Biochemist: The target is a MoaD family protein from Vulcanisaeta: MYLITMKVRVVLSANLHELASSVSLVVQVPNEYTVRDLIIKLGELNPEIPKILLRGGELSESYIVIVNGRDIHWLKGLLTNLNDGDEVLIAPKAFIS

The starting binder is an antibody Fv: VH: QVQLQQSGAELVRPGASVTLSCKASGYDFIRSFMHWVKQTPVHGLEWIGTILAILDYTAYNQKFKGKAILTAGKSSSTAYMELRSLTSEDSAVYYCTGHTETSSYWGQGTLVTVSA VL: DVVMTQTPLSLPVSLGDQASISCRSSQSLVSTKGETTLHWYLQKPGQSPNLLIYKVSNRASGVPDRFSGSGSGTDFTLKISRVEAEDLGVYFCSQDDLARQTFGGGTKLEIK

Predicted complex (target, then binder):
Amino acid sequence: MYLITMKVRVVLSANLHELASSVSLVVQVPNEYTVRDLIIKLGELNPEIPKILLRGGELSESYIVIVNGRDIHWLKGLLTNLNDGDEVLIAPKAFIS
Amino acid sequence: QVQLQQSGAELVRPGASVTLSCKASGYDFIRSFMHWVKQTPVHGLEWIGTILAILDYTAYNQKFKGKAILTAGKSSSTAYMELRSLTSEDSAVYYCTGHTETSSYWGQGTLVTVSA
Amino acid sequence: DVVMTQTPLSLPVSLGDQASISCRSSQSLVSTKGETTLHWYLQKPGQSPNLLIYKVSNRASGVPDRFSGSGSGTDFTLKISRVEAEDLGVYFCSQDDLARQTFGGGTKLEIK
Repeated sequence: MYLITMKVRVVLSANLHELASSVSLVVQVPNEYTVRDLIIKLGELNPEIPKILLRGGELSESYIVIVNGRDIHWLKGLLTNLNDGDEVLIAPKAFIS
Repeated sequence: QVQLQQSGAELVRPGASVTLSCKASGYDFIRSFMHWVKQTPVHGLEWIGTILAILDYTAYNQKFKGKAILTAGKSSSTAYMELRSLTSEDSAVYYCTGHTETSSYWGQGTLVTVSA
Repeated sequence: DVVMTQTPLSLPVSLGDQASISCRSSQSLVSTKGETTLHWYLQKPGQSPNLLIYKVSNRASGVPDRFSGSGSGTDFTLKISRVEAEDLGVYFCSQDDLARQTFGGGTKLEIK
């Protein structure tokens, strides 16, 4: 049997959470959702979020996306599939030493 | 100069919980990932998880979800790891560790012994 | 997840010998940015691990030039040109992509 939806926990940086009005949230998404799909979905909270993060369809070079402790550059980038219970961080690179 | 000072050895009974601490100095603890690593003779070094204090972000090795809980005190520059529902398989040396692109810093390790 | 396989598990040597330790990953360690975050650590008896080599081939500060690292993709090697007593201990390869670490099983370098 195939699950229709899953839950992922998204941690947003201070400047992103000002747009989303929270630092941490749980997002219910369809199965087979990618990181790109999640970013677009976050536009439902504030349409500026995908505009800031996606430049020309690619992840802005000023930002980092980490899924379960692994930078998506070590995965499939924006095409990385999400799983139920994933912990996603989206933050400016400048916030991290 | 970077120092990671870990709490002392623990002798605990099965079923109990224990909290280990790691006090950091000499670098930007709040904006750096702090990792916890388990060492046993059988499994070698195993990554437990990480915490990024500025954003309260945690991520765990799936093997240790539910076993380990990572927290941090920003003002005290101290990372904490709670180990729950201890069994003899939790007996190990536990390290806190951090790194830059060119350097690595490790605490001295905390021995946890779980004995009936 | 990435699996790191080290060989050999135990490497008995005489002082002055050359030593070679292999690390193989289950997938390429090259990121989409072209970086390779394969590192080598030495844990001497009674000590915490210490960084020897970062990013395949760069010696950490204070590491003698008898240590060298090489490799690409999935296959990596640490070489010690002339083993000294202070080199004895357990060597680990690791893959570290900022927020997650993966370790090889370790190679014990010991006197035969």

Where do they meet?

Structural biologist: VH covers the target's hydrophobic Val11, Ile66 and Leu89 and its tail, Phe95 to Ser97. VL meets Asn68 to Trp74. Binder residues carry VH or VL, numbered sequentially along each chain; unlabelled residues are the target's. All structures and binding effects here are computed, not measured.

Biochemist: The first trial changes VH arginine 31 to alanine, serine 32 to glycine and phenylalanine 33 to serine. Stronger or weaker than our starting reference?

Structural biologist: Much weaker, by prediction. VH Arg31 made a backbone hydrogen bond with Ser97, and VH Phe33 lay against Ile66 and Ile96. The variant has no reliable pose. Losing the ring may matter, but the substitutions aren't separated.

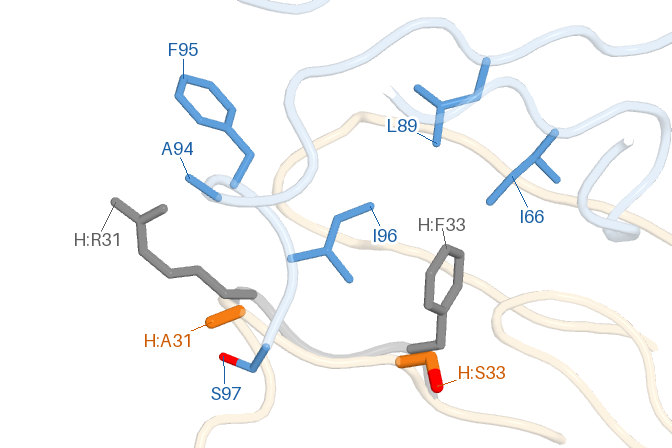
VH arginine 31 to alanine and phenylalanine 33 to serine, overlaid on the earlier pose near Ile66 and Ile96, with old side chains gray, new ones orange and target residues blue. The close-ups each come from a single predicted structure, whose polar contacts are dashed; a bond that most other predictions lack is treated as absent in the text.

Biochemist: VH arginine 31 to tyrosine, with VL valine 30 to leucine and alanine 99 to tyrosine: beneficial, detrimental or neutral?

Structural biologist: Predicted to be strongly detrimental, with no dependable placement. VL Ala99 sat against Gly69, where a bulky ring may not fit, though either other substitution could contribute.

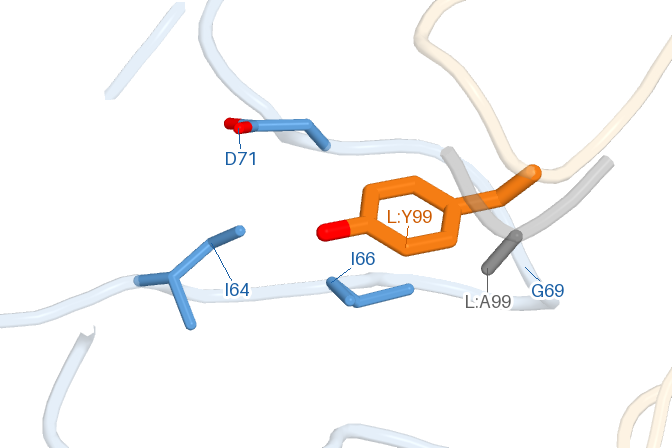
VL alanine 99 to tyrosine, near Ile66 and Gly69.

Biochemist: Would VL aspartate 97 to proline strengthen the grip?

Structural biologist: Yes, predicted binding strengthens, making this the reference. This CDR-L3 position gives up a salt bridge to Arg70 but still rests against Arg70 and Trp74. Proline may steady the loop enough to outweigh that loss.

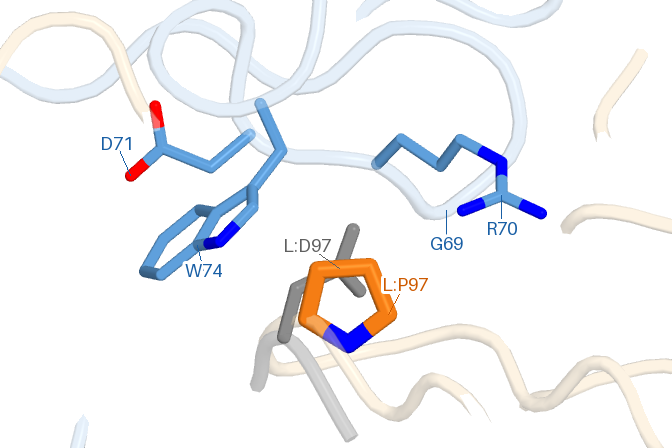
VL aspartate 97 to proline, beside Arg70 and Trp74.

Biochemist: Which way does affinity move with VH phenylalanine 33 to tyrosine and threonine 58 to isoleucine, plus VL leucine 98 to isoleucine?

Structural biologist: Sharply downward, as modelled. VH Tyr33 keeps Ile96 but loses Ile66, and VL Ile98 trades Ile66 for Asp71. VH position 58 still only grazes Glu87. Poorer hydrophobic coverage is a plausible cause.

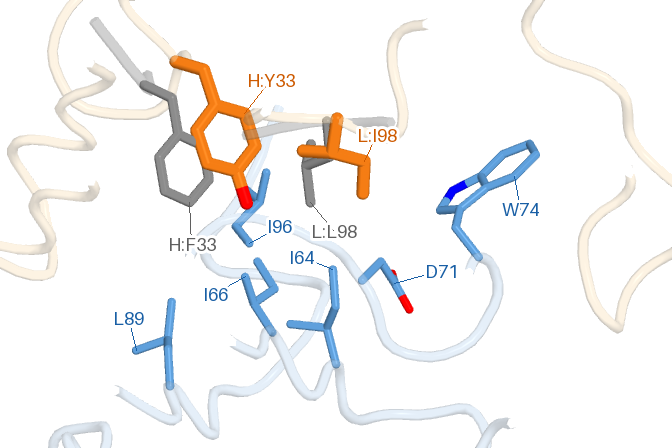
VL leucine 98 to isoleucine and VH phenylalanine 33 to tyrosine, around Ile66, Asp71 and Ile96.

Biochemist: Does VH leucine 55 to proline reduce the hold?

Structural biologist: No, the predicted hold is about the same, so the reference stays. This CDR-H2 residue keeps Leu89 and exchanges Phe95 for Val11 and Ser13, apparently an even trade.

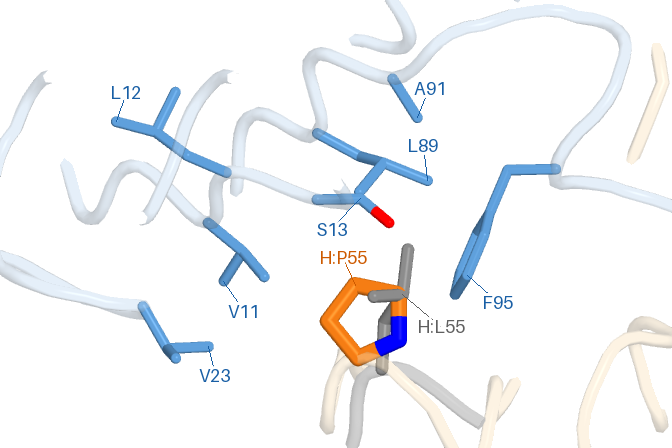
VH leucine 55 to proline, near Val11, Leu89 and Phe95.

Biochemist: VL leucine 29 to phenylalanine, alanine 99 to tyrosine and threonine 102 to tryptophan: stronger or weaker?

Structural biologist: Much weaker in the prediction, and its position is uncertain. VL Ala99 had hydrogen-bonded to Gly69 through the backbone, and VL Thr102 to Arg70. Tyrosine at VL 99 is again a suspect, but all three substitutions add bulk.

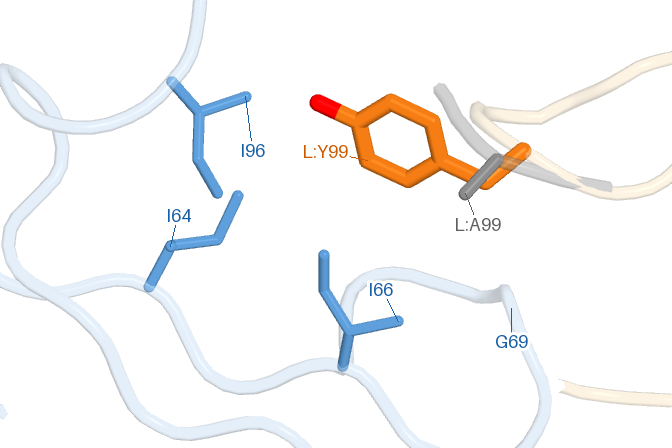
VL alanine 99 to tyrosine, near Gly69 and Ile96.

Biochemist: How would you label VH leucine 55 to proline and histidine 99 to arginine, with VL serine 31 to threonine?

Structural biologist: Highly beneficial, by prediction; all three enter the reference. The pose shifts. VH Pro55 meets Val11, Leu12, Ser13 and Leu89. In CDR-H3, VH Arg99 forms a backbone hydrogen bond with Ser97, where histidine had no stable contact. VL Thr31 keeps His73 and Trp74. VH Tyr27 also gains Ile96, and VH Phe33 gains Ile64. Proline alone was neutral, so the gain seems to need at least one companion.

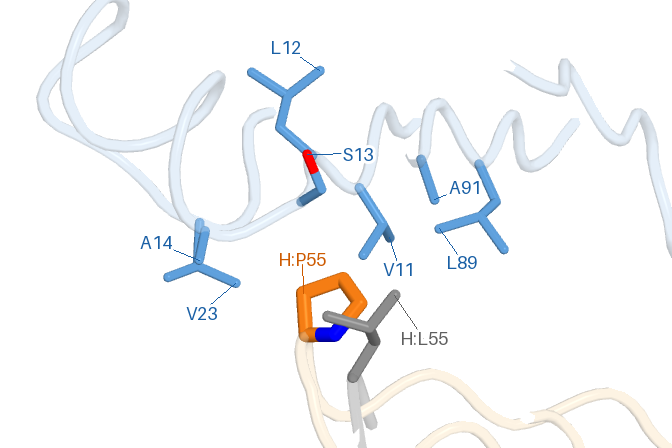
VH leucine 55 to proline, beside Val11, Leu12, Ser13 and Leu89.

Biochemist: Would VH arginine 31 to lysine tighten the grip?

Structural biologist: No, the modelled grip weakens greatly. Arginine only brushed Ala94. Lysine reaches Phe95, while VH Thr100 loses that ring and VL Arg100 loses packing against Asn68. Since charge is conserved, this rearrangement may be responsible.

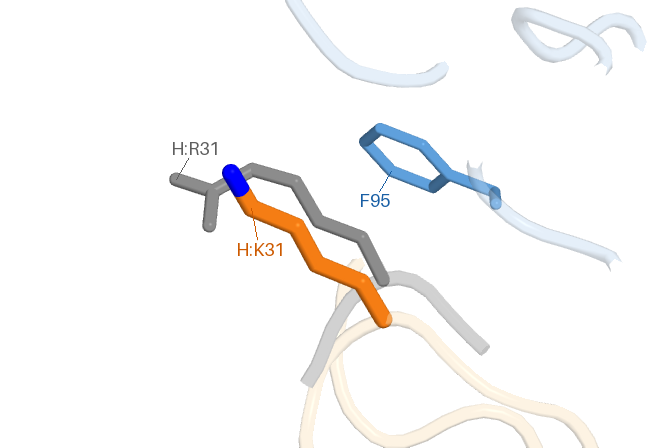
VH arginine 31 to lysine, near Phe95.

Biochemist: Where does VL glutamine 101 to lysine send affinity?

Structural biologist: Neither way appreciably, as computed, and the reference stands. Neither side chain touches the target consistently, and contact gains and losses elsewhere appear to cancel.

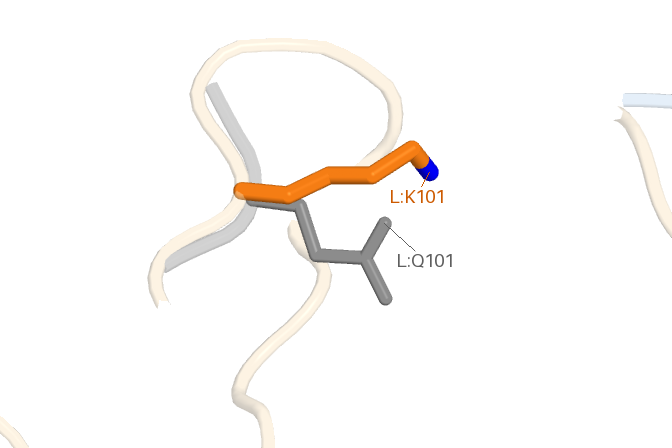
VL glutamine 101 to lysine, with no target residue close enough to draw.

Biochemist: Does the hold loosen with VH serine 32 to glycine and isoleucine 54 to leucine, plus VL glutamine 101 to lysine?

Structural biologist: No, it is predicted to become firmer, and all three carry forward. VH Leu54 gains a backbone hydrogen bond to Ser13, VH Pro55 adds Val23, and VH Tyr27 adds Phe95. VH Gly32 touches Ile96 less than serine did, and VL Lys101 makes no steady contact. Better seating of CDR-H2 could explain it, though no substitution earns sole credit.

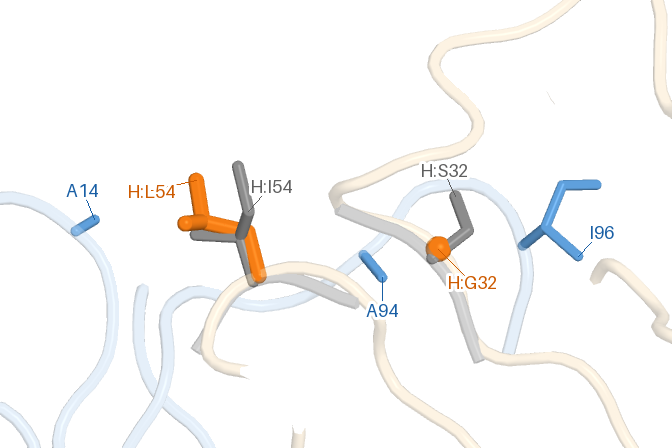
VH serine 32 to glycine and isoleucine 54 to leucine, near Ala14, Ala94 and Ile96.

Biochemist: VH proline 55 to arginine and threonine 58 to valine, with VL threonine 32 to glutamate: stronger or weaker?

Structural biologist: Expected to be much weaker. VH Arg55 hydrogen-bonds to His17 but loses packing against Leu12, Ser13 and Leu89, and the VH Leu54 bond disappears. VL Glu32 keeps His73 but loses Lys76, while VH Val58 stays peripheral. Either chain could bear the cost.

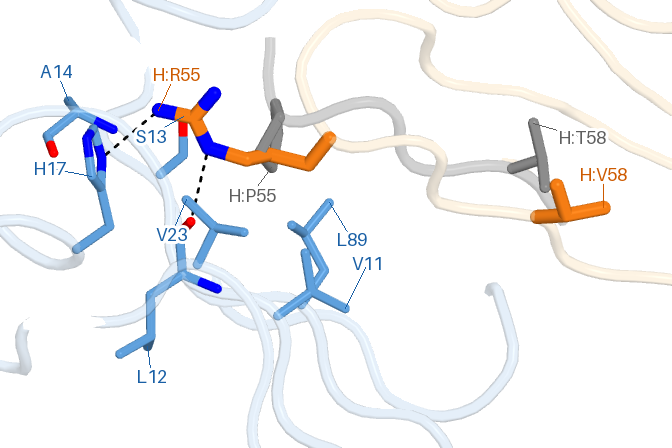
VH proline 55 to arginine and threonine 58 to valine, near Val11, His17 and Leu89.

Biochemist: What label fits VH arginine 31 to valine and phenylalanine 33 to threonine, with VL leucine 98 to methionine?

Structural biologist: Severely detrimental in the prediction, with no trustworthy pose. VH Phe33 had contacted Ile64, Leu89, Ala94 and Ser97, and VL Leu98 had covered Ile66 and Ser97. Threonine probably cannot fill the ring's space, although its effect isn't isolated.

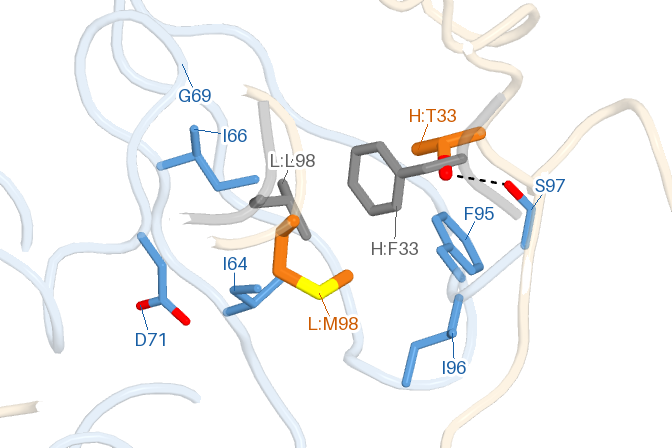
VH phenylalanine 33 to threonine and VL leucine 98 to methionine, around Ile64, Ile66 and Ser97.

Biochemist: Would VH proline 55 to phenylalanine and threonine 58 to valine, plus VL proline 97 to valine, strengthen binding?

Structural biologist: No, predicted binding falls steeply. The pose shifts, with VH Phe55 leaving the Val11 strand for Ala91, Phe95 and Ile96, and VH Tyr27 losing the tail. VL Val97 keeps Trp74 but loses Arg70 and a backbone bond with Asp71. Removing both prolines may unsettle both loops.

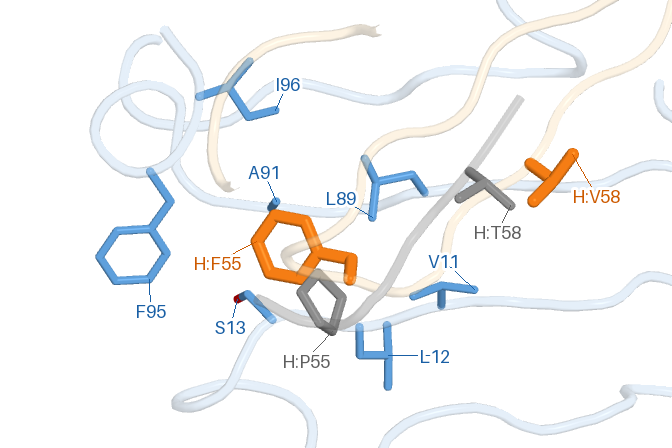
VH proline 55 to phenylalanine and threonine 58 to valine, near Val11, Leu89 and Phe95.

Biochemist: Which direction for VH tyrosine 27 to lysine?

Structural biologist: Far downward in predicted affinity. This CDR-H1 ring lay against Phe95 and Ile96; lysine finds no lasting contact, and VH Phe33 loses its backbone bond with Ile96. The hydrophobic tail seems to prefer an aromatic face to a flexible charge.

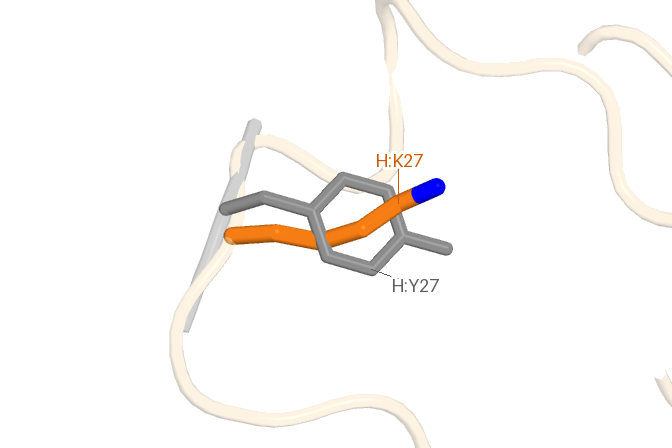
VH tyrosine 27 to lysine, with the old binder overlaid on the new pose and no target residue near enough to draw.

Biochemist: Do VL threonine 31 to serine, threonine 37 to aspartate and proline 97 to aspartate reduce the hold?

Structural biologist: Yes, greatly, as modelled. All three still touch Trp74. VL Asp97 regains its Arg70 salt bridge, but VL Asp1 loses its own, and VL Leu98 leaves Ile66. Two carboxylates against tryptophan may be costly to desolvate.

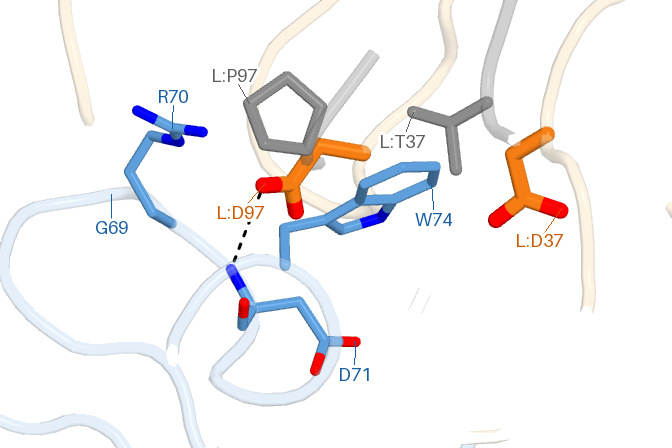
VL proline 97 to aspartate and threonine 37 to aspartate, beside Arg70 and Trp74.

Biochemist: Is VH proline 55 to arginine alone stronger or weaker?

Structural biologist: Much weaker, by prediction. Despite hydrogen bonds to His17 and the Leu12 backbone, arginine loses Leu89, and VH Leu54 again loses Ser13. A long, charged side chain seems to disrupt the fit against this strand.

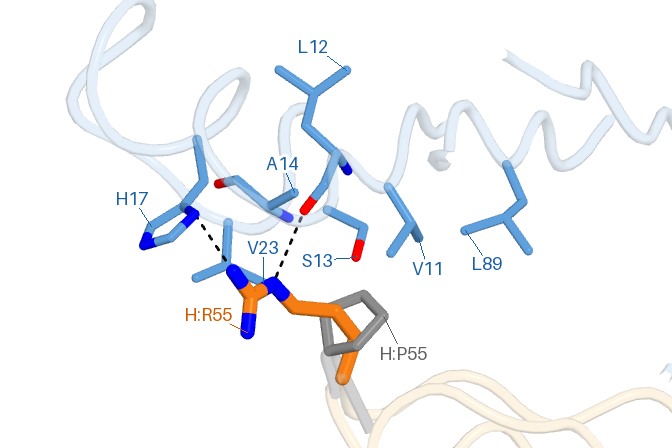
VH proline 55 to arginine, near Leu12, Ser13, His17 and Leu89.

Biochemist: And VH histidine 35 to lysine: beneficial, detrimental or neutral?

Structural biologist: Strongly detrimental, as computed. Histidine rested against Ser97, whereas lysine has no stable partner. VH Tyr27 loses the tail and VH Phe33 loses Ile64, suggesting that histidine helps position the target's terminus.

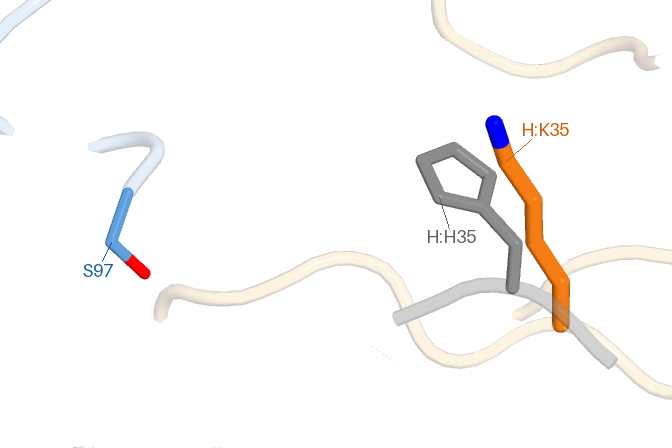
VH histidine 35 to lysine, near Ser97.

Biochemist: Which design is best overall?

Structural biologist: The reference from the tenth trial, predicted to bind far better than the start, with a confidently modelled interface: VH: QVQLQQSGAELVRPGASVTLSCKASGYDFIRGFMHWVKQTPVHGLEWIGTILALPDYTAYNQKFKGKAILTAGKSSSTAYMELRSLTSEDSAVYYCTGRTETSSYWGQGTLVTVSA VL: DVVMTQTPLSLPVSLGDQASISCRSSQSLVTTKGETTLHWYLQKPGQSPNLLIYKVSNRASGVPDRFSGSGSGTDFTLKISRVEAEDLGVYFCSQDPLARKTFGGGTKLEIK

It carries VH Gly32, Leu54, Pro55 and Arg99, and VL Thr31, Pro97 and Lys101.

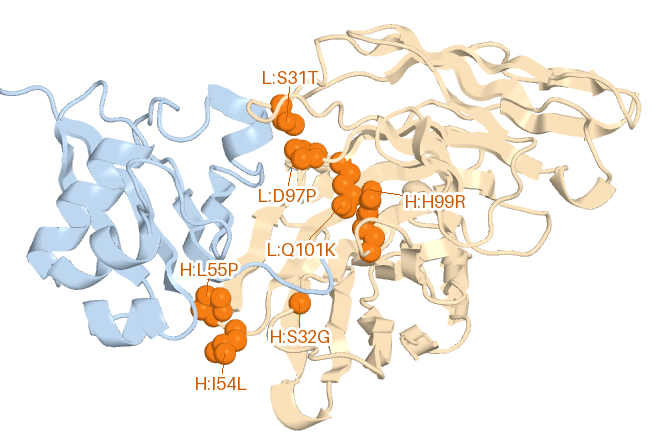
The final complex, with the target pale blue, the binder pale orange and side chains that differ from the start as orange spheres.

Biochemist: What does this target want from a binder?

Structural biologist: The predictions favor rings around its tail: VH Tyr27 against Phe95 and Ile96, VH Phe33 among Ile64, Leu89 and Ala94, and VH His35 at Ser97. They favor a compact nonpolar residue at VH 55, with backbone bonds from VH 54 to Ser13 and VH 99 to Ser97. Across the site, they favor VL Pro97 against Arg70 and Trp74 and, less certainly, VL Leu98 on Ile66 and small VL Ala99 beside Gly69.

They disfavor lysine at VH 27, 31 or 35 and arginine at VH 55. Combined substitutions also caution against shrinking VH Phe33, adding bulk near Gly69 and placing acids against Trp74. Here, a new side-chain hydrogen bond or salt bridge does not appear to repay lost packing.